# A nanobody against actinodefensin-associated protein B

The target is actinodefensin-associated protein B from Actinomycetes, possibly a single domain of it: MTGGPVSRPAGSPLRLAPHVTYTSLPHGGGVLVNGVTLEVAECGEYHSRIIDRLLVRGMPDPQDIPAARAVCEELIHGGWLTVSLPDL

The starting nanobody, numbered sequentially along its chain: QVQLVETGGGLVQAGGSLRLSCAASGNILRGFTLGWYRQAPGKQRELVAAINIFGEIKYADSVQGRFTISRDNAKNAVYLQMNSLTPEDTAVYFCNALRRILFGSGGVDDYWGQGTQVTVSS

Modelled complex:
């Protein structure tokens, strides 16, 4: 190990971070809630669809749209998503 | 623009009760996490109670069991029922409304009232 964070391969499973819930809104968009802090964050329909895709397909690959990588990075950095370990 | 106005503060004897109200003018608080904060002289502002858009509630340990936060989205208001008051509850109480919108031209809508004084005498 070189001592830095381990890069995850494309398609690695993503999950909501601990205590985080995600709710799709009936008029489009979504809401993320931290059950410990009660922090609420919402997004529009475009980004909600990207979140849905990330939760189904995992880490975006280089052929995915650039927005998918940006959304993934922001949500991981903000503590909303976390990368699941490879299959055990 | 959201303006928050607190009412219901005042002077009360220890063991007494007060009910704070906070109303928004010109806007709807339905999409916001609502909270009550307080600041005593020489101290940092601290969270007292918060209620999110799903009705999930958090209280500071020092007020648990004595204070009750509630929201009325139809009236565009949030309330704090304060029972069994002690002099340590003396502070200016502030209403807060918070909504975070991610991505695009998103940001944080973070509104505060001007505060209402609560003074609890021995």

All structures and binding outcomes here are computed predictions, not measurements.

## The base of CDR3

The first design makes the replacement R100->E in the nanobody's CDR3. The starting complex cannot be modelled with confidence, so R100 has no known partner. The variant's predicted grip on the target is looser than before. Its placement is also uncertain, leaving no contacts to explain the effect of the charge reversal.

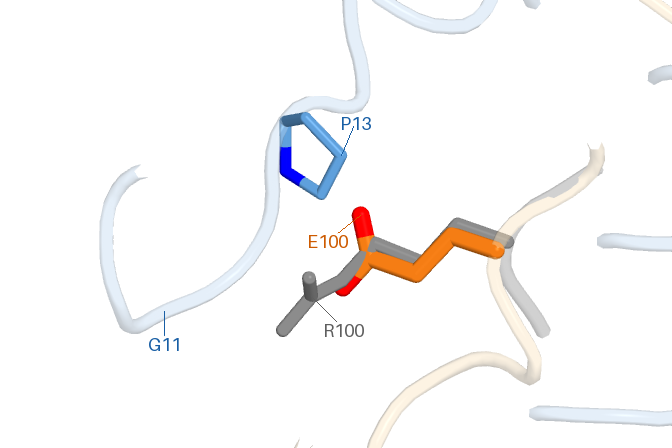
R100->E near target G11 and P13, with the old binder laid onto the new pose; the old side chain is gray, the new one orange and target residues blue. The close-ups each come from a single predicted structure, whose polar contacts are dashed; the text follows the consensus of the predictions, so the two can differ.

Next, again from the starting sequence, comes I101->H, at a neighbouring residue whose contacts are equally unknown. Predicted affinity goes down. Histidine is more polar than isoleucine, but with no reliable arrangement for either complex, I can't say whether that is the cause.

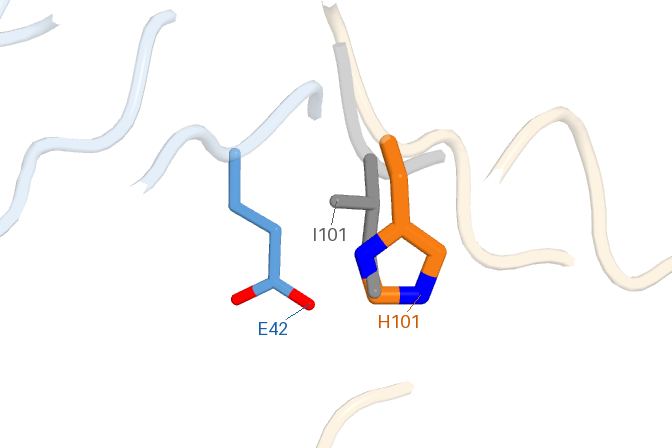
I101->H with target E42.

## CDR2 and CDR1

E56->M exchanges a CDR2 glutamate, with no assignable contacts, for a flexible hydrophobic side chain. The modelled complex seems more tightly bound, and this becomes the best design so far. The nanobody now has a defined position, with M56 lying against target G35 and L38. Methionine can probably cover that nonpolar patch without the cost of stripping water from a carboxylate.

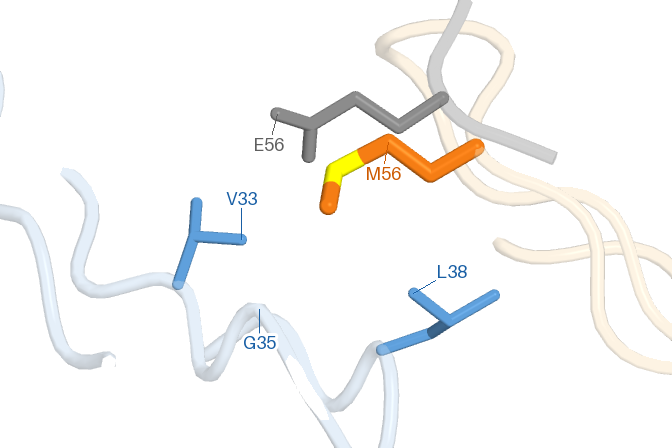
E56->M with target V33, G35 and L38.

F54->M + I101->L + G104->L changes CDR2 and CDR3 together. F54 rests on target V31 and V33, while I101 only grazes target E42 and G104 grazes target H47. Under these replacements, predicted binding is worse, and the complex loses its defined arrangement. Removing the ring from the valines is a plausible cause, but the three changes can't be separated.

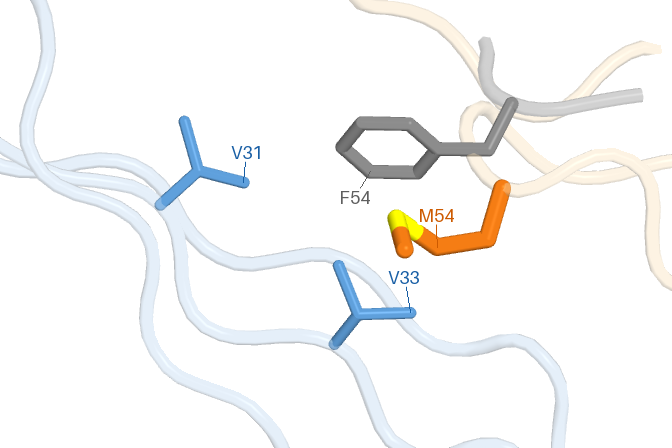
F54->M with target V31 and V33.

G31->L adds a side chain in CDR1, where the nanobody's glycine just brushes target E42. Binding rises in the model, and L31 joins M56 in the best design so far. The leucine itself still only skims E42, but the nanobody's I101 now packs against that residue. The benefit may be indirect, with CDR1 helping to seat CDR3.

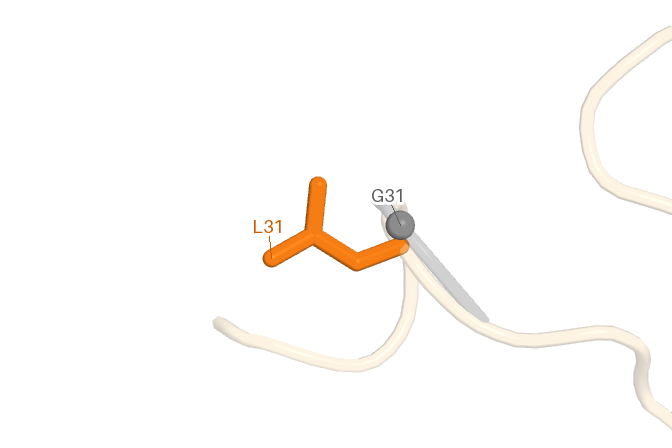
G31->L, with no target residue close enough to be drawn.

F54->Y adds a hydroxyl to the ring that sits on target V31 and V33. This variant's computed grip is looser than that of the best design so far. Y54 keeps V33 and hydrogen-bonds to target T23, and the nanobody's R100 gains a salt bridge to target E39. However, the ring leaves V31, and M56 comes off target V33 and L38. I infer that the new polar contacts don't repay the lost hydrophobic packing.

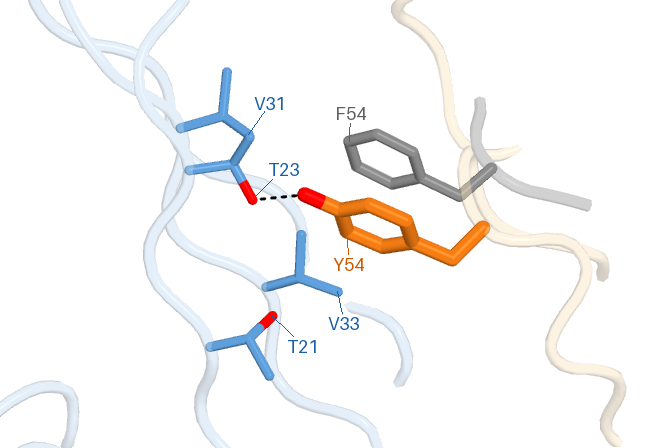
F54->Y with target T21, T23, V31 and V33.

## CDR3 along the target's strand and helices

F103->L shrinks a CDR3 side chain that nestles among target C43, H47, V71, E74 and L75, where a strand meets the helices. Predicted affinity falls sharply, and the nanobody can no longer be placed with confidence. Leucine is still hydrophobic, so this site probably needs the size and flat face of the ring as well.

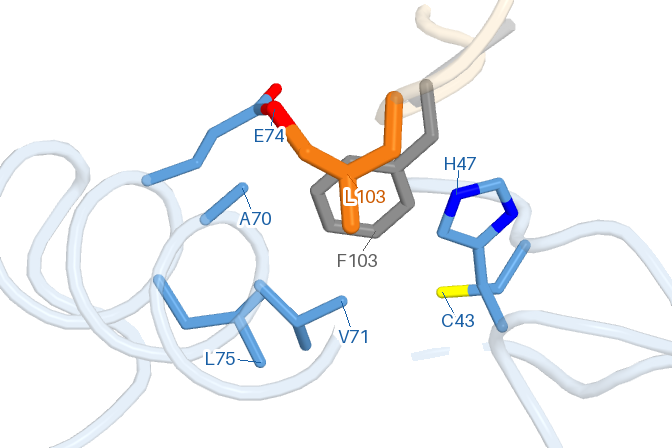
F103->L with target C43, H47, A70, V71, E74 and L75.

L102->E alters a residue that packs against target A41 and forms a backbone-to-backbone hydrogen bond with target E42. The modelled complex seems far more loosely bound and has no dependable arrangement. Glutamate could make the same backbone bond, so the likely trouble is its side chain, which brings a charge to a nonpolar contact near the acidic target residues E42 and E74.

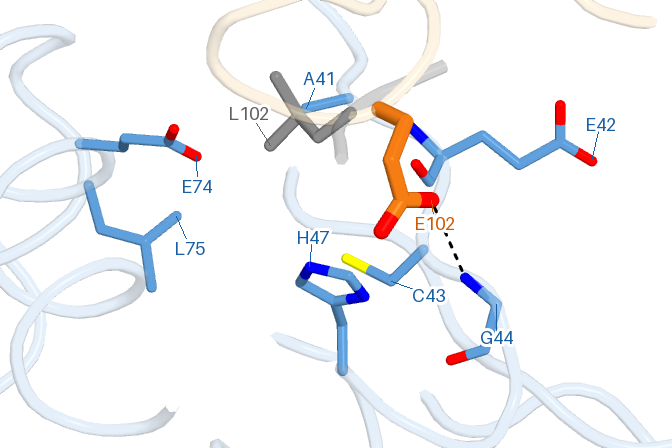
L102->E with target A41, E42, C43, G44, H47, E74 and L75.

R100->E now goes into the design carrying L31 and M56, where the arginine lies against target A41 and its backbone hydrogen-bonds to that of target E42. Predicted binding is much worse, and the placement becomes uncertain. Glutamate has been unfavorable here in both backgrounds, plausibly because it faces a target strand that already carries E39 and E42.

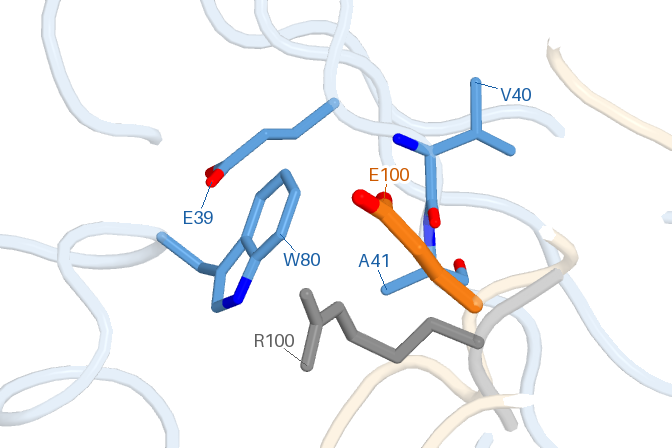
R100->E with target E39, V40, A41 and W80, the variant laid onto the earlier design's pose.

## The patch around target L38

M56->E restores the starting residue where methionine covers target V33, G35 and L38. Binding drops steeply in the model, and the defined complex is lost. Even with L31 present, then, the design appears to depend on a nonpolar side chain over this patch.

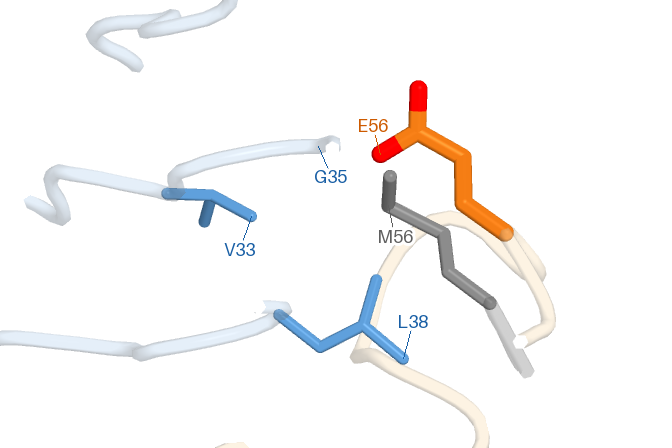
M56->E with target V33, G35 and L38.

M56->F puts an aromatic ring in place of the same methionine on target V33, G35 and L38. The predicted grip is looser than before, though the loss is smaller than with glutamate. F56 makes only a glancing contact with L38. Hydrophobicity alone seems insufficient: methionine can probably bend to follow a surface that the rigid ring fits poorly.

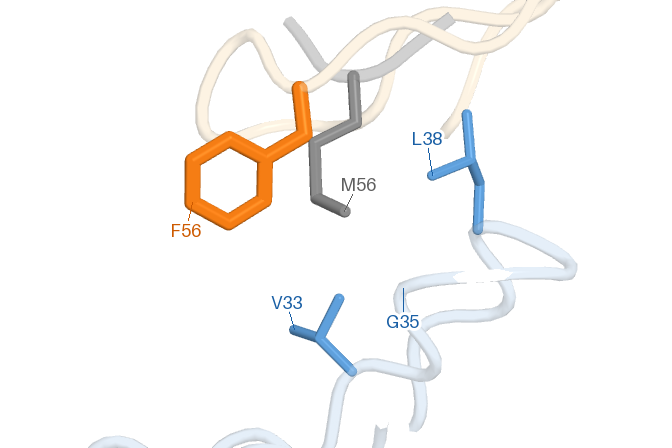
M56->F with target V33, G35 and L38.

## Around target H47, E42 and V40

G104->E changes the CDR3 glycine that grazes target H47. Predicted affinity goes up, and E104 is carried forward in the best design so far. The glutamate has no persistent contact with the target, so the contacts don't explain the gain. An effect on the loop's shape is possible, but only a guess.

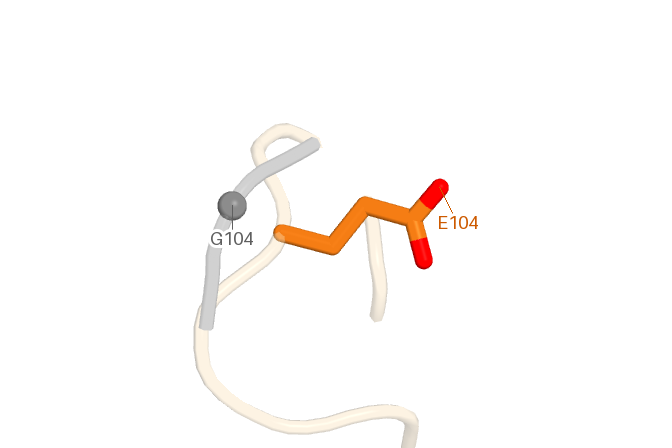
G104->E, with no target residue close enough to be drawn.

T33->P + F54->I + R99->E involves all three CDRs. The nanobody's T33 lightly touches target L38 and V40, F54 sits on target V31 and V33, and R99 both packs and forms a salt bridge with target E42. The modelled complex seems far more loosely bound, with no reliable placement. E99 could repel E42, isoleucine may cover the valines less well, and proline may distort CDR1, but no single replacement can be assigned the loss.

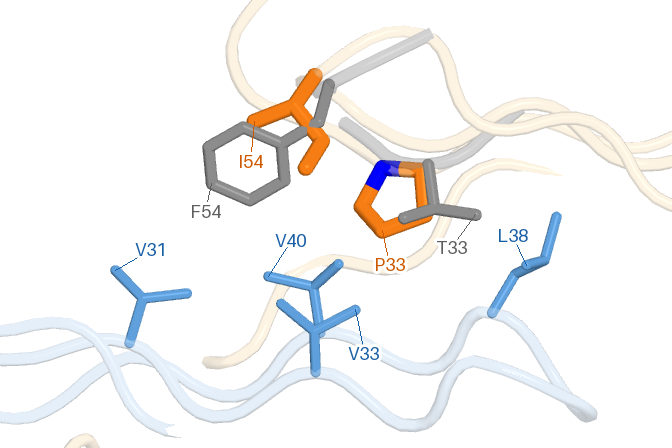
F54->I and T33->P with target V31, V33, L38 and V40, the variant laid onto the earlier design's pose.

G55->R replaces a CDR2 glycine that has no lasting contact with the target. Under this change, predicted binding is much worse. The nanobody shifts, and R55 only brushes target E42. Meanwhile N52 leaves target V40, F54 leaves target V31, and M56 leaves target L38. In this background, the arginine seems to cost CDR2 its seating while offering little in return.

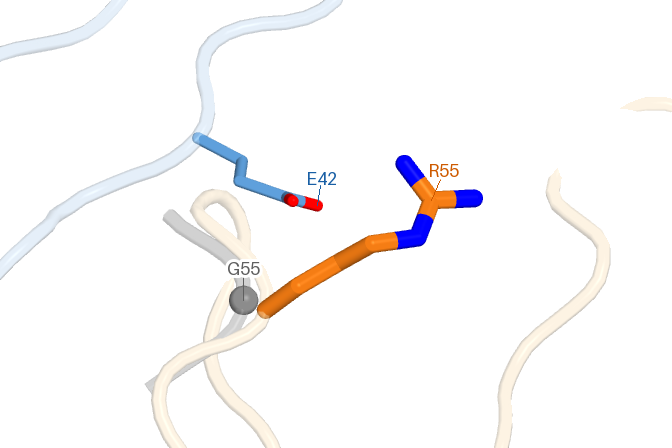
G55->R with target E42, the old binder laid onto the new pose.

K58->R exchanges one long, basic side chain for another where CDR2 leans on target L38. Binding holds about steady in the model, so the best design so far keeps its lysine. R58 packs against L38 too, suggesting that the aliphatic stem common to both residues makes the contact.

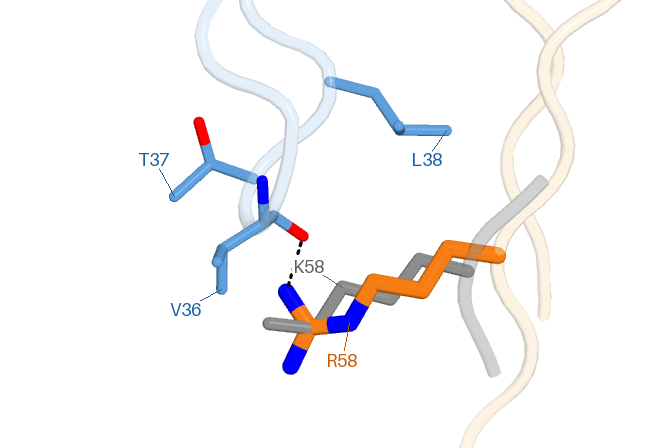
K58->R with target V36, T37 and L38.

In I53->R + G55->R + V108->T, the isoleucine being replaced just reaches target V40, while CDR2's G55 and CDR3's V108 make no stable target contact. The variant's predicted grip is tighter than before, and all three replacements enter the best design so far. R53 forms a salt bridge with target E42, whereas R55 and T108 have no regular partner on the target. That bridge is the most visible explanation, although R53 is never tested alone. R55, so costly by itself, is at least tolerated in this company, perhaps because R53 holds the loop in place.

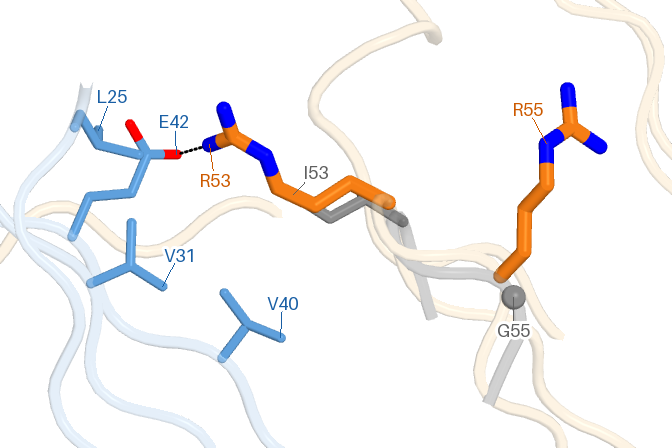
I53->R and G55->R with target L25, V31, V40 and E42.

F32->Y + I101->V + S105->P makes changes in CDR1 and CDR3. Of the old residues, only I101 has a consistent contact, packing against target E42. Predicted affinity is essentially flat, and the replacements are not kept. V101 still packs against E42, and Y32 and P105 remain without steady contacts. The shorter branched side chain appears sufficient, though opposing effects could be cancelling out.

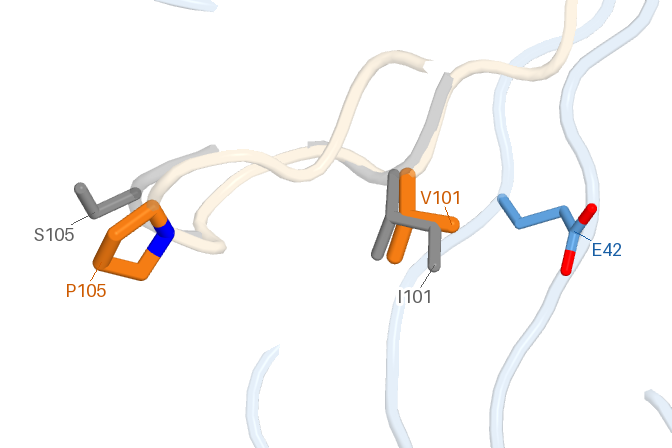
I101->V and S105->P with target E42.

## The strand carrying target V31 and V33

F54->P puts proline in place of the CDR2 ring resting on target V31 and V33. The modelled complex seems far more loosely bound. P54 makes no sustained contact, N52 leaves target V40, K58 leaves target L38, and R53 loses its salt bridge to target E42. The nanobody's T33 gains a hydrogen bond to the backbone of target L38, while R100 gains a backbone bond to target V40 and packing on A41, but these don't compensate. Proline probably both uncovers the valines and reshapes the loop.

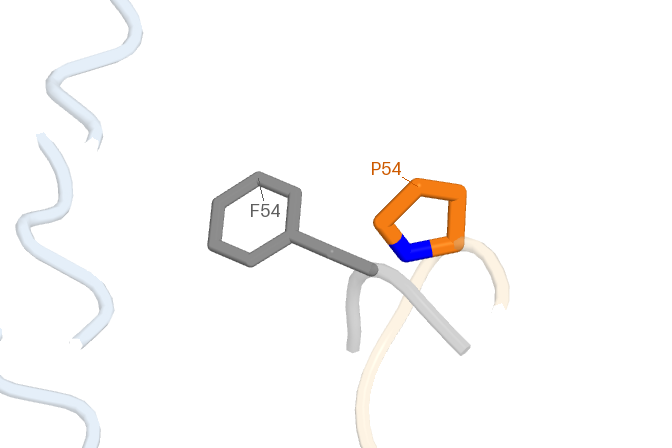
F54->P, with the old binder laid onto the new pose and no target residue close enough to be drawn.

## What this target wants from a binder

The best design overall carries G31->L + I53->R + G55->R + E56->M + G104->E + V108->T. It is predicted to bind far better than the starting nanobody, through a confidently modelled interface.

Its sequence is: QVQLVETGGGLVQAGGSLRLSCAASGNILRLFTLGWYRQAPGKQRELVAAINRFRMIKYADSVQGRFTISRDNAKNAVYLQMNSLTPEDTAVYFCNALRRILFESGGTDDYWGQGTQVTVSS

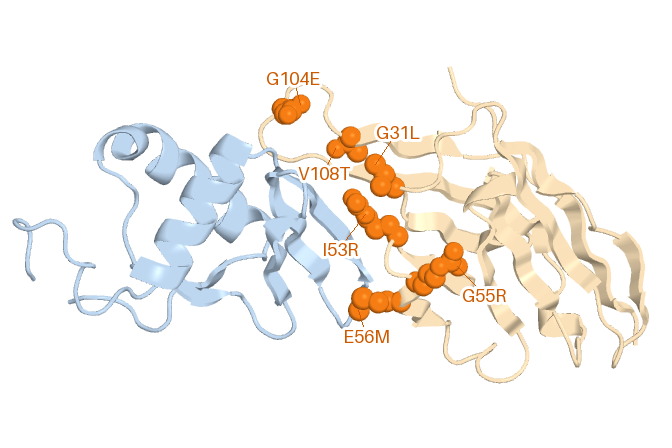
The whole final complex, with the target pale blue, the binder pale orange and side chains that differ from the start as orange spheres.

The predictions favor a CDR2 that covers the target's nonpolar strand surface. That means phenylalanine at 54 over target V31 and V33, and flexible methionine at 56 over target V33, G35 and L38. Alongside them, N52 packs on target V40, and either lysine or arginine at 58 rests on target L38.

In CDR3, they favor the aromatic F103 among target C43, H47, V71, E74 and L75, and the nonpolar L102 on target A41. Target E42 is the polar centre of the site: it pairs with the backbone of R100 and L102, packs against a branched hydrophobic residue at 101, and forms salt bridges with R53 and R99. L31 and E104 also improve predicted binding, with little or no direct contact.

The predictions disfavor glutamate at nanobody positions 56, 100 and 102, histidine at 101, leucine at 103, phenylalanine at 56, tyrosine or proline at 54, and arginine introduced alone at 55. In these models, new hydrogen bonds and salt bridges do not make up for displacing CDR2 from its hydrophobic contacts.